Interviewer: The target is the TNase-like domain of Arabidopsis thaliana Ribonuclease TUDOR 1: RRIPAVVEYVLSGHRFKLYIPKITCSIAFSFSGVRCPGRGEPYSEEAISVMRRRIMQRDVEIEVETVDRTGTFLGSMWESRTNVATVLLEAGLAKMQTSFGADRIAEAHLLEQAERSAKNQKLKIWEN

The starting nanobody, numbered sequentially along its chain, is: QWQLVESGGGLVQAGGSLRLSCTASGFTFSKHNMAWYRQTAGNEREWVAFINSKGGALYAKSVKGRFTISRDNAKNTVYLQMNSLKPEDTAVYYCATREGPDDPFGPWAYWGQGTPVTVSS

Backbone model:
């Protein structure tokens, strides 16, 4: 079930600090099965900028799938009914993780289509 | 020293119920967020439920509607009420907390020893 949240900070293209009003608590949150380039890698700062412009200080909805060993909640996020991971994937600013398992990711087929589109156009991460 | 001790595990038939407890000592329990995880042989620990210091709860999709996490700060205890149990709920159940109260960033650094739960078909 999707939960209202407010994006307090964008830590990376796929990692955020969210406030969850229902439980009056902030959590560390990351996309399930979607990763942006790490610090120092090409396109890392662009992915962060895109997400800051899209979701910073905005109301979003999330679906929590699990929590990893570092205490980060993993799931999916929607802003204005758009799955925000598709924005990154379509732009060539993120990749899907092959090891995560598609059945654990909401709307996995949409994410796969977004990634395939960026690959076919050789965008950003896929330029070579 | 910080300690978490789970109890309440056992053997139960599918469709049945169990209530797990986790009693904490050595830290200010009422200020800490708590979680339950479970682990099957050969697999990584899987998150089950989370409860913040004020009782707000989040659940893994696989247990939502069947499991309820709660806490009693006067007893330094977090609970997991497990209803409508299925064979796939068979696991060792662990409670956990992180070192920083109210910090959303940081590892689940402290774990109990676990309490085994077996759900027979």

Designer: All structures and outcomes here are computed predictions, plausible but unconfirmed by measurement.

Interviewer: What does W108K, in CDR3, do?

Designer: Predicted binding is about the same, so the starting design stays. Trp108 rests against the target's Gly71, while lysine finds no steady partner. That contact seems dispensable here.

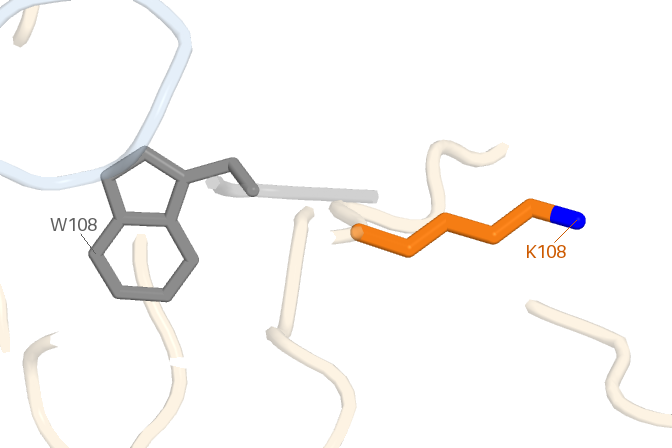
W108K, with the old binder laid onto the new pose, the old side chain gray and the new orange; target residues, blue in other close-ups, are too distant to draw. In every panel, a dashed line is a polar contact in that particular model; some don't hold up in repeat predictions, and the text doesn't count them.

Interviewer: And G106A with W108L?

Designer: The pair is favored by the calculation and becomes the running best. Leu108 touches the target's Thr70 instead of Gly71. Gly106 grazed both, while Ala106 has no steady contact. The binder's Arg98 also gains a hydrogen bond to the Thr70 backbone. This step cannot assign the credit to either change.

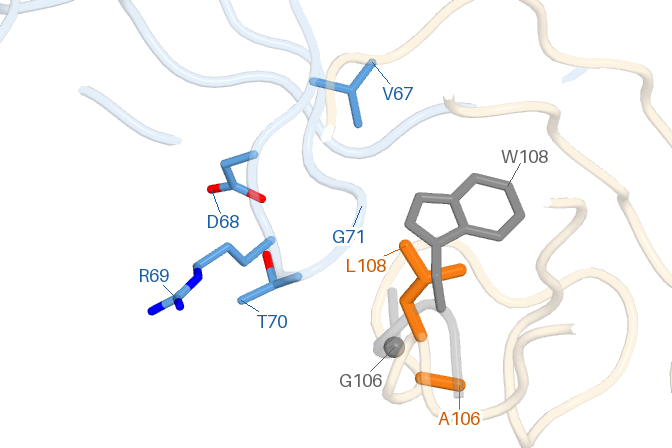
W108L and G106A, with target residues Val67 to Gly71.

Interviewer: What about L58I, in CDR2?

Designer: It is computed to be neutral and is not kept. Both isomers lie against the target's Ile23 and Phe73, so this hydrophobic patch appears to accept either branching pattern.

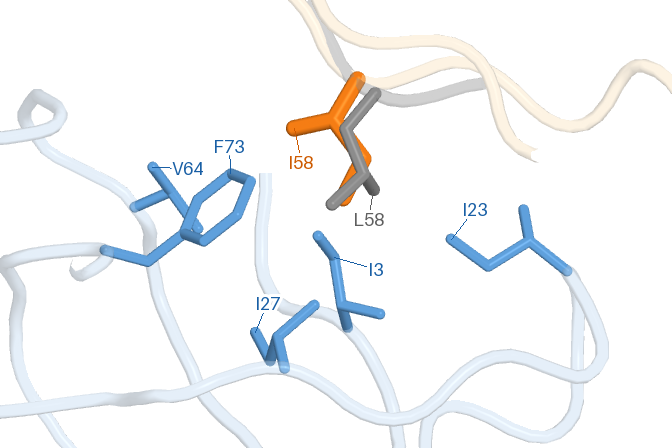
L58I, with target residues including Ile23 and Phe73.

Interviewer: How does N52M fare in the same loop?

Designer: Predicted binding is weaker, so asparagine stays. Asn52 hydrogen-bonds to the backbone of the target's Ile23 and touches Cys25. Methionine meets Ile23 and Thr24 but gives up that bond, which probably costs more than the nonpolar contact returns.

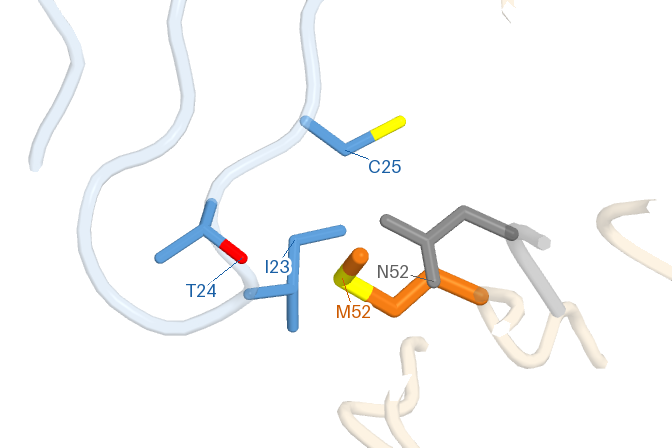
N52M beside target Ile23, Thr24 and Cys25.

Interviewer: And N52S?

Designer: This design is predicted to bind much more tightly and becomes the running best. Serine keeps the hydrogen bond and the contact with the target's Cys25, and also nestles against Ile23. The binder's Lys54 now reaches the target's Thr24. A shorter polar side chain may let CDR2 settle closer without sacrificing the bond.

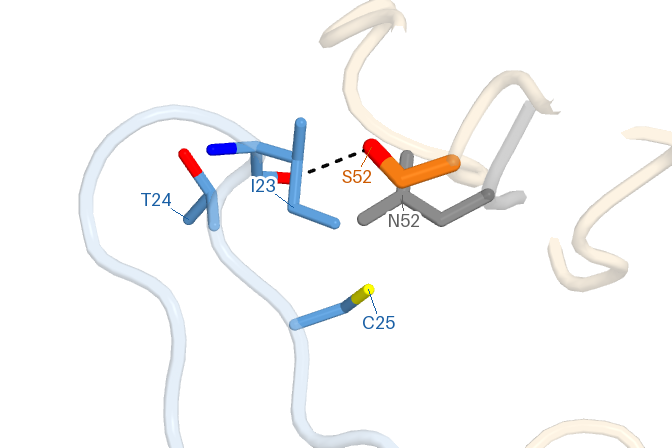
N52S beside target Ile23, Thr24 and Cys25.

Interviewer: What happens with S52I and R98S together?

Designer: They are strongly disfavored by the calculation and dropped. Ile52 still touches the target's Ile23 and Cys25, but lacks a hydroxyl for the hydrogen bond. In CDR3, the short Ser98 loses arginine's bonds to the target backbone at Thr70 and Gly71. Either loss could be responsible.

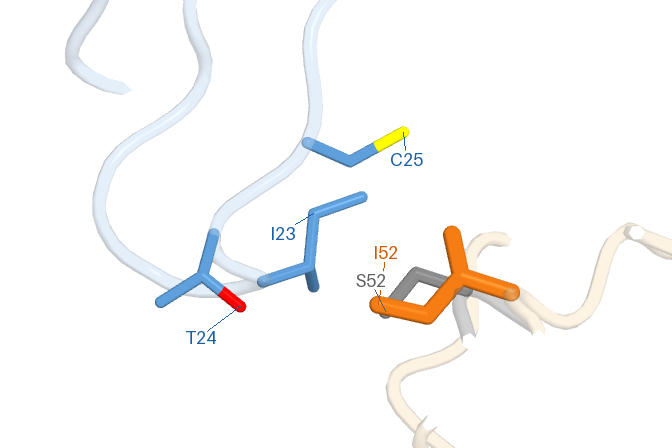
S52I beside target Ile23, Thr24 and Cys25.

Interviewer: What does L108W do, putting tryptophan back?

Designer: Predicted binding is slightly stronger, making this the running best. Leucine touched only the target's Thr70. Tryptophan spreads across Arg69, Thr70 and Gly71, and its backbone hydrogen-bonds to that of Thr70. The binder's Arg98 loses its own bond to Thr70, perhaps limiting the gain. This hints that Ala106 drove the earlier paired improvement, though that is only an inference.

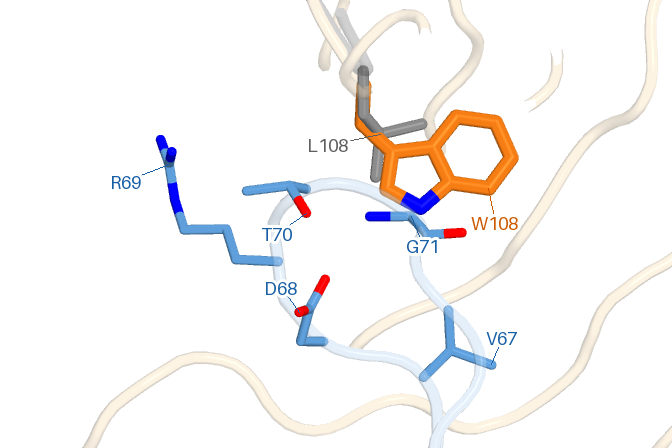
L108W, with target residues Val67 to Gly71.

Interviewer: How about F50L, in CDR2?

Designer: It is computed to be very unfavorable, so phenylalanine remains. The ring spans the target's Ile23, Cys25 and Phe73, whereas leucine reaches only Phe73. The binder's framework Tyr37 also loses its hydrogen bond to the backbone of the target's Asp68. The broad ring probably fills this patch and steadies the surrounding interface.

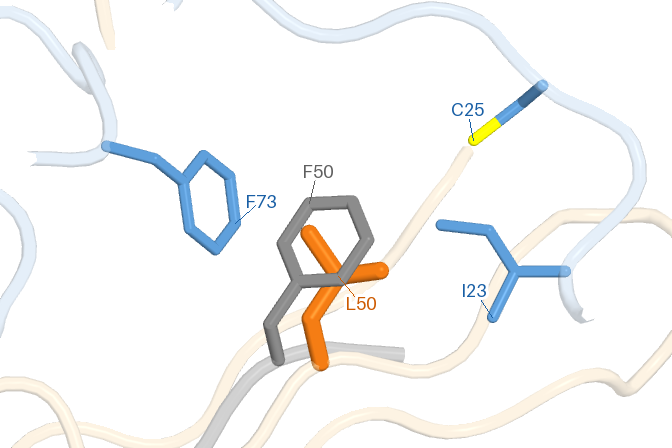
F50L beside target Ile23, Cys25 and Phe73.

Interviewer: And R98L with P104D, both in CDR3?

Designer: That variant is predicted to bind more weakly and is set aside. Leu98 touches the target's Gly71 without arginine's hydrogen bond. Pro104 lay along the target's Lys17, Ser26, Ile27 and Ala28, and aspartate trades those contacts for a backbone hydrogen bond to Arg15. Both changes may contribute.

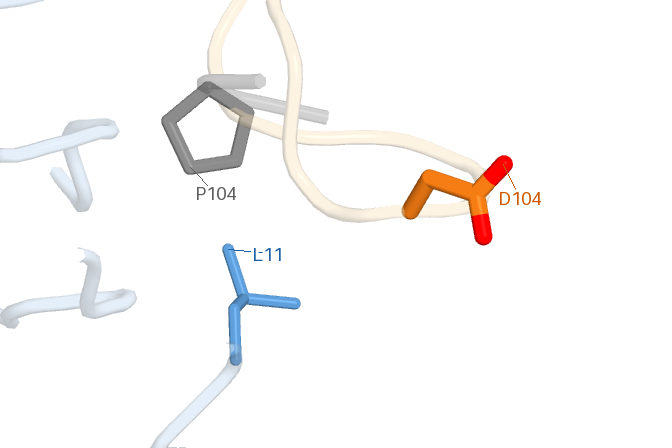
P104D, with the old binder laid onto the new pose and target Leu11 drawn.

Interviewer: What comes of S52V with F105Y?

Designer: Predicted binding is far weaker, and neither is kept. Valine loses serine's hydrogen bond to the target's Ile23. In CDR3, Tyr105 meets the target's Leu11, Lys17 and Ala28, just as phenylalanine did. The binder's Tyr37 also lets go of the target's Asp68. The missing serine bond is a plausible cause, but tyrosine's added hydroxyl cannot be cleared.

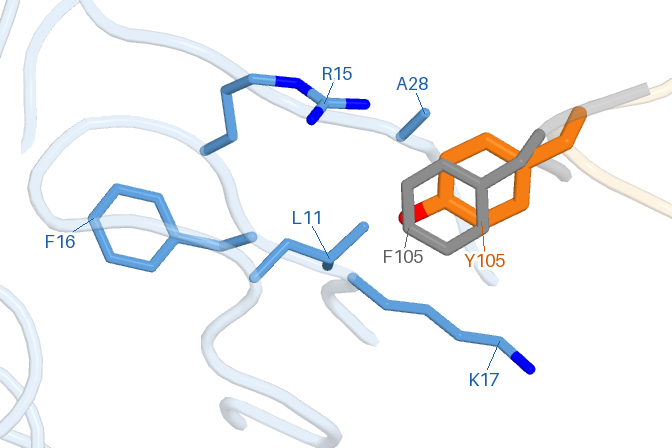
F105Y, with target residues including Leu11, Lys17 and Ala28.

Interviewer: How do A57F and W108Q fare?

Designer: The calculation shows no real preference, so the running best stands. Position 57 in CDR2 only brushes the target's Lys22 and Ile23 with either side chain. Gln108 gives up tryptophan's wider coverage, but still touches the target's Thr70 and hydrogen-bonds to the Arg69 backbone, which may compensate.

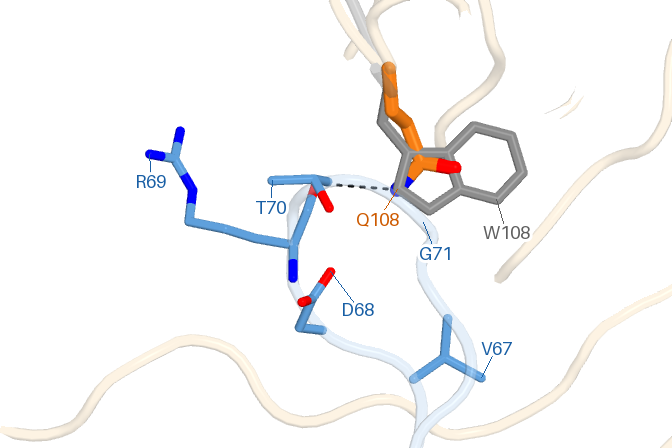
W108Q, with target residues Val67 to Gly71.

Interviewer: What about P104D alone?

Designer: It is disfavored by the calculation, so proline stays. Aspartate forms a salt bridge with the target's Lys17 and still touches Ser26 and Ile27, but loses Ala28. The charge pair may not repay the cost of stripping water from a carboxylate, or the loop may miss proline's rigidity.

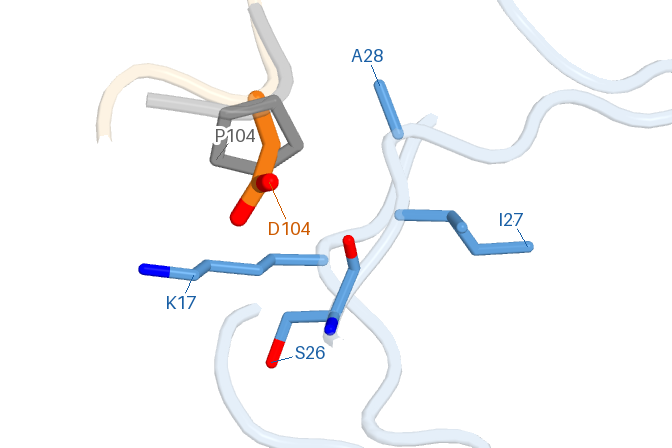
P104D beside target Lys17, Ser26, Ile27 and Ala28.

Interviewer: And its neighbor, F105I?

Designer: Predicted binding hardly moves, and phenylalanine is retained. Isoleucine keeps the contacts with the target's Leu11 and Ala28 while losing Lys17. Hydrophobic bulk seems to matter more here than an aromatic ring.

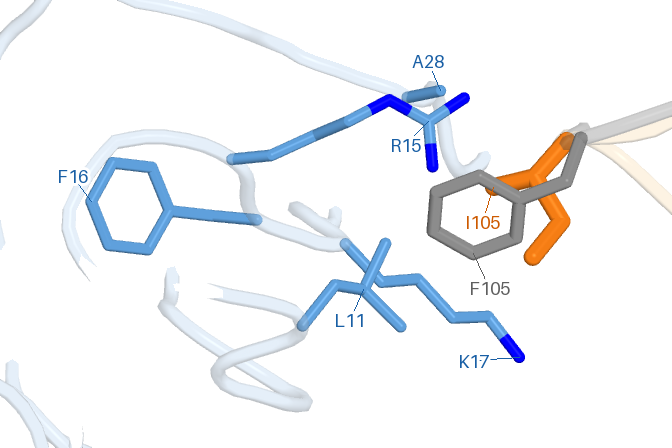
F105I, with target residues including Leu11, Lys17 and Ala28.

Interviewer: What do P107T and W108L do together?

Designer: They are computed to be unfavorable and are discarded. Pro107 skimmed the target's Thr70, while threonine has no lasting contact. Leu108 still touches Thr70, but loses the backbone bond and the contacts with Arg69 and Gly71. The binder's Tyr37 also releases the target's Asp68. Leucine alone was slightly behind tryptophan, so removing proline may add to the cost.

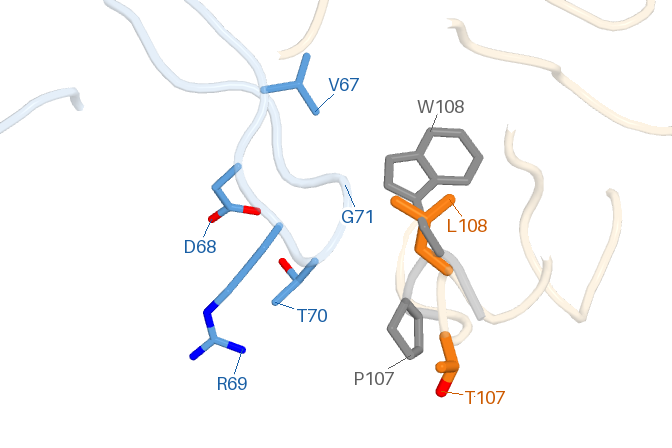
W108L and P107T, with target residues Val67 to Gly71.

Interviewer: How about S52W with R98L?

Designer: This pair is predicted to bind far more weakly, leaving the running best in place. Trp52 extends beyond the target's Ile23 and Cys25 to Ile27 and Phe73, and Leu98 touches Gly71, but both positions lose their hydrogen bonds to the target backbone. The binder's Phe50 also loses contact with Ile23 and Cys25, perhaps crowded out by tryptophan.

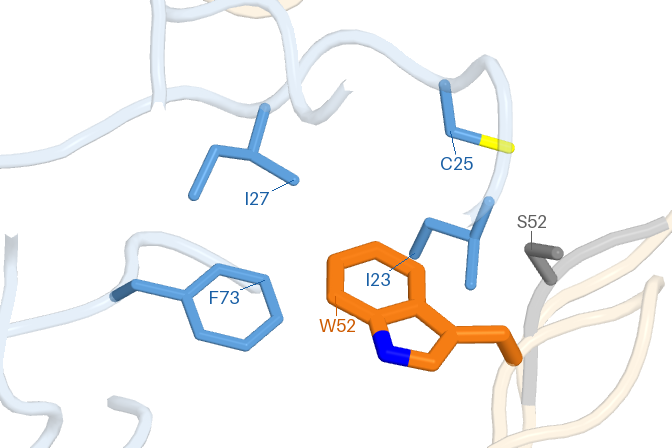
S52W beside target Ile23, Cys25, Ile27 and Phe73.

Interviewer: What does A57L do?

Designer: The computed effect is negligible, so alanine stays. Both side chains only graze the target's Lys22 and Ile23, suggesting a position at the rim of the interface.

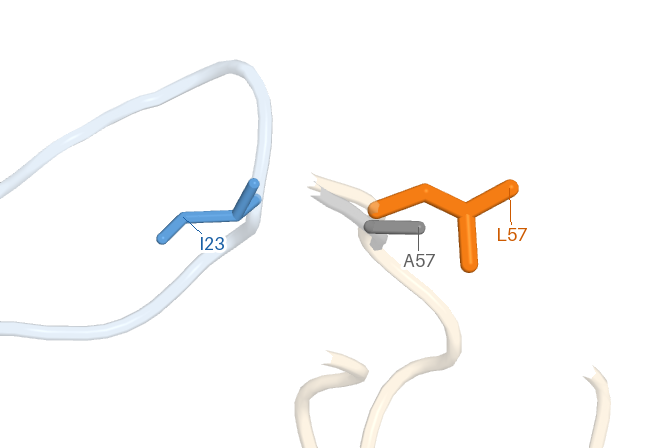
A57L near target Ile23.

Interviewer: And P104T?

Designer: Predicted binding is essentially unchanged, and the change is not carried forward. Threonine preserves proline's contacts with the target's Lys17, Ile27 and Ala28, though not Ser26. That suggests aspartate's trouble lay more in its charge than in the loss of proline's ring.

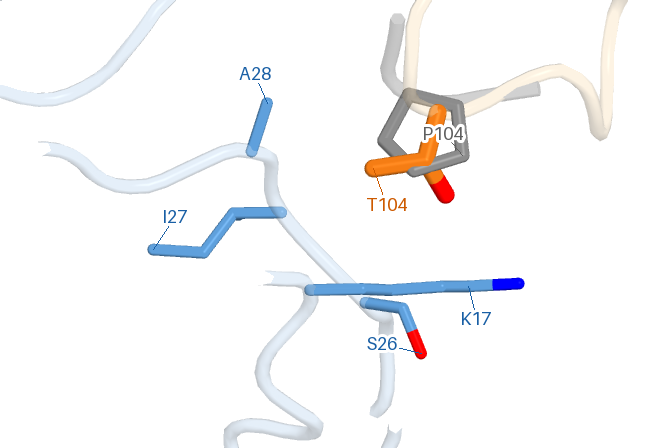
P104T beside target Lys17, Ser26, Ile27 and Ala28.

Interviewer: Which design is best overall?

Designer: The one carrying N52S and G106A, with Trp108 restored. It is predicted to bind far more tightly than the start, with a confidently modelled interface. Its sequence is: QWQLVESGGGLVQAGGSLRLSCTASGFTFSKHNMAWYRQTAGNEREWVAFISSKGGALYAKSVKGRFTISRDNAKNTVYLQMNSLKPEDTAVYYCATREGPDDPFAPWAYWGQGTPVTVSS

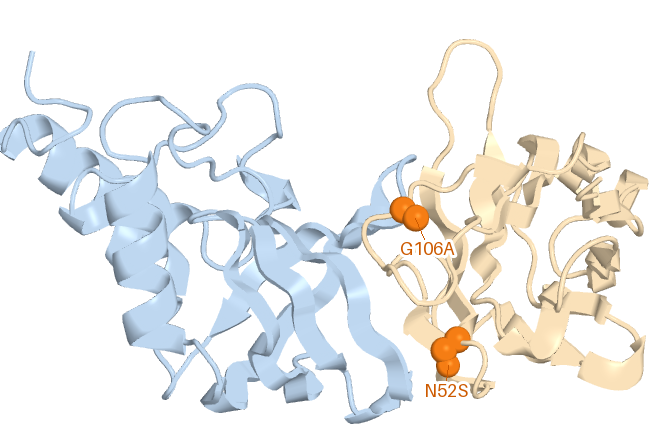
The final complex, with the target pale blue, the binder pale orange and the side chains changed by N52S and G106A as orange spheres.

Interviewer: What does this target want from a binder?

Designer: The predictions favor hydrophobic coverage combined with hydrogen bonds to the target's backbone. In CDR2, that means a small hydrogen-bonding serine at 52, the Phe50 ring over the target's Ile23, Cys25 and Phe73, and leucine or isoleucine at 58. In the framework, Trp47 covers the target's Val64, Thr66 and Val67, and Tyr37 bonds to its Asp68, though no step varies either.

In CDR3, they favor an uncharged proline or threonine at 104 and a hydrophobic phenylalanine or isoleucine at 105. Ala106 is worth keeping, although its contacts do not explain a benefit. So is Arg98, which bonds to the target's Gly71 but is only ever replaced alongside other changes. Position 108 is fairly tolerant, with tryptophan slightly ahead of leucine, and extra bulk at 57 brings no evident gain.

The predictions argue against nonpolar side chains at 52, shrinking Phe50 to leucine, and aspartate at 104, even when it makes a salt bridge.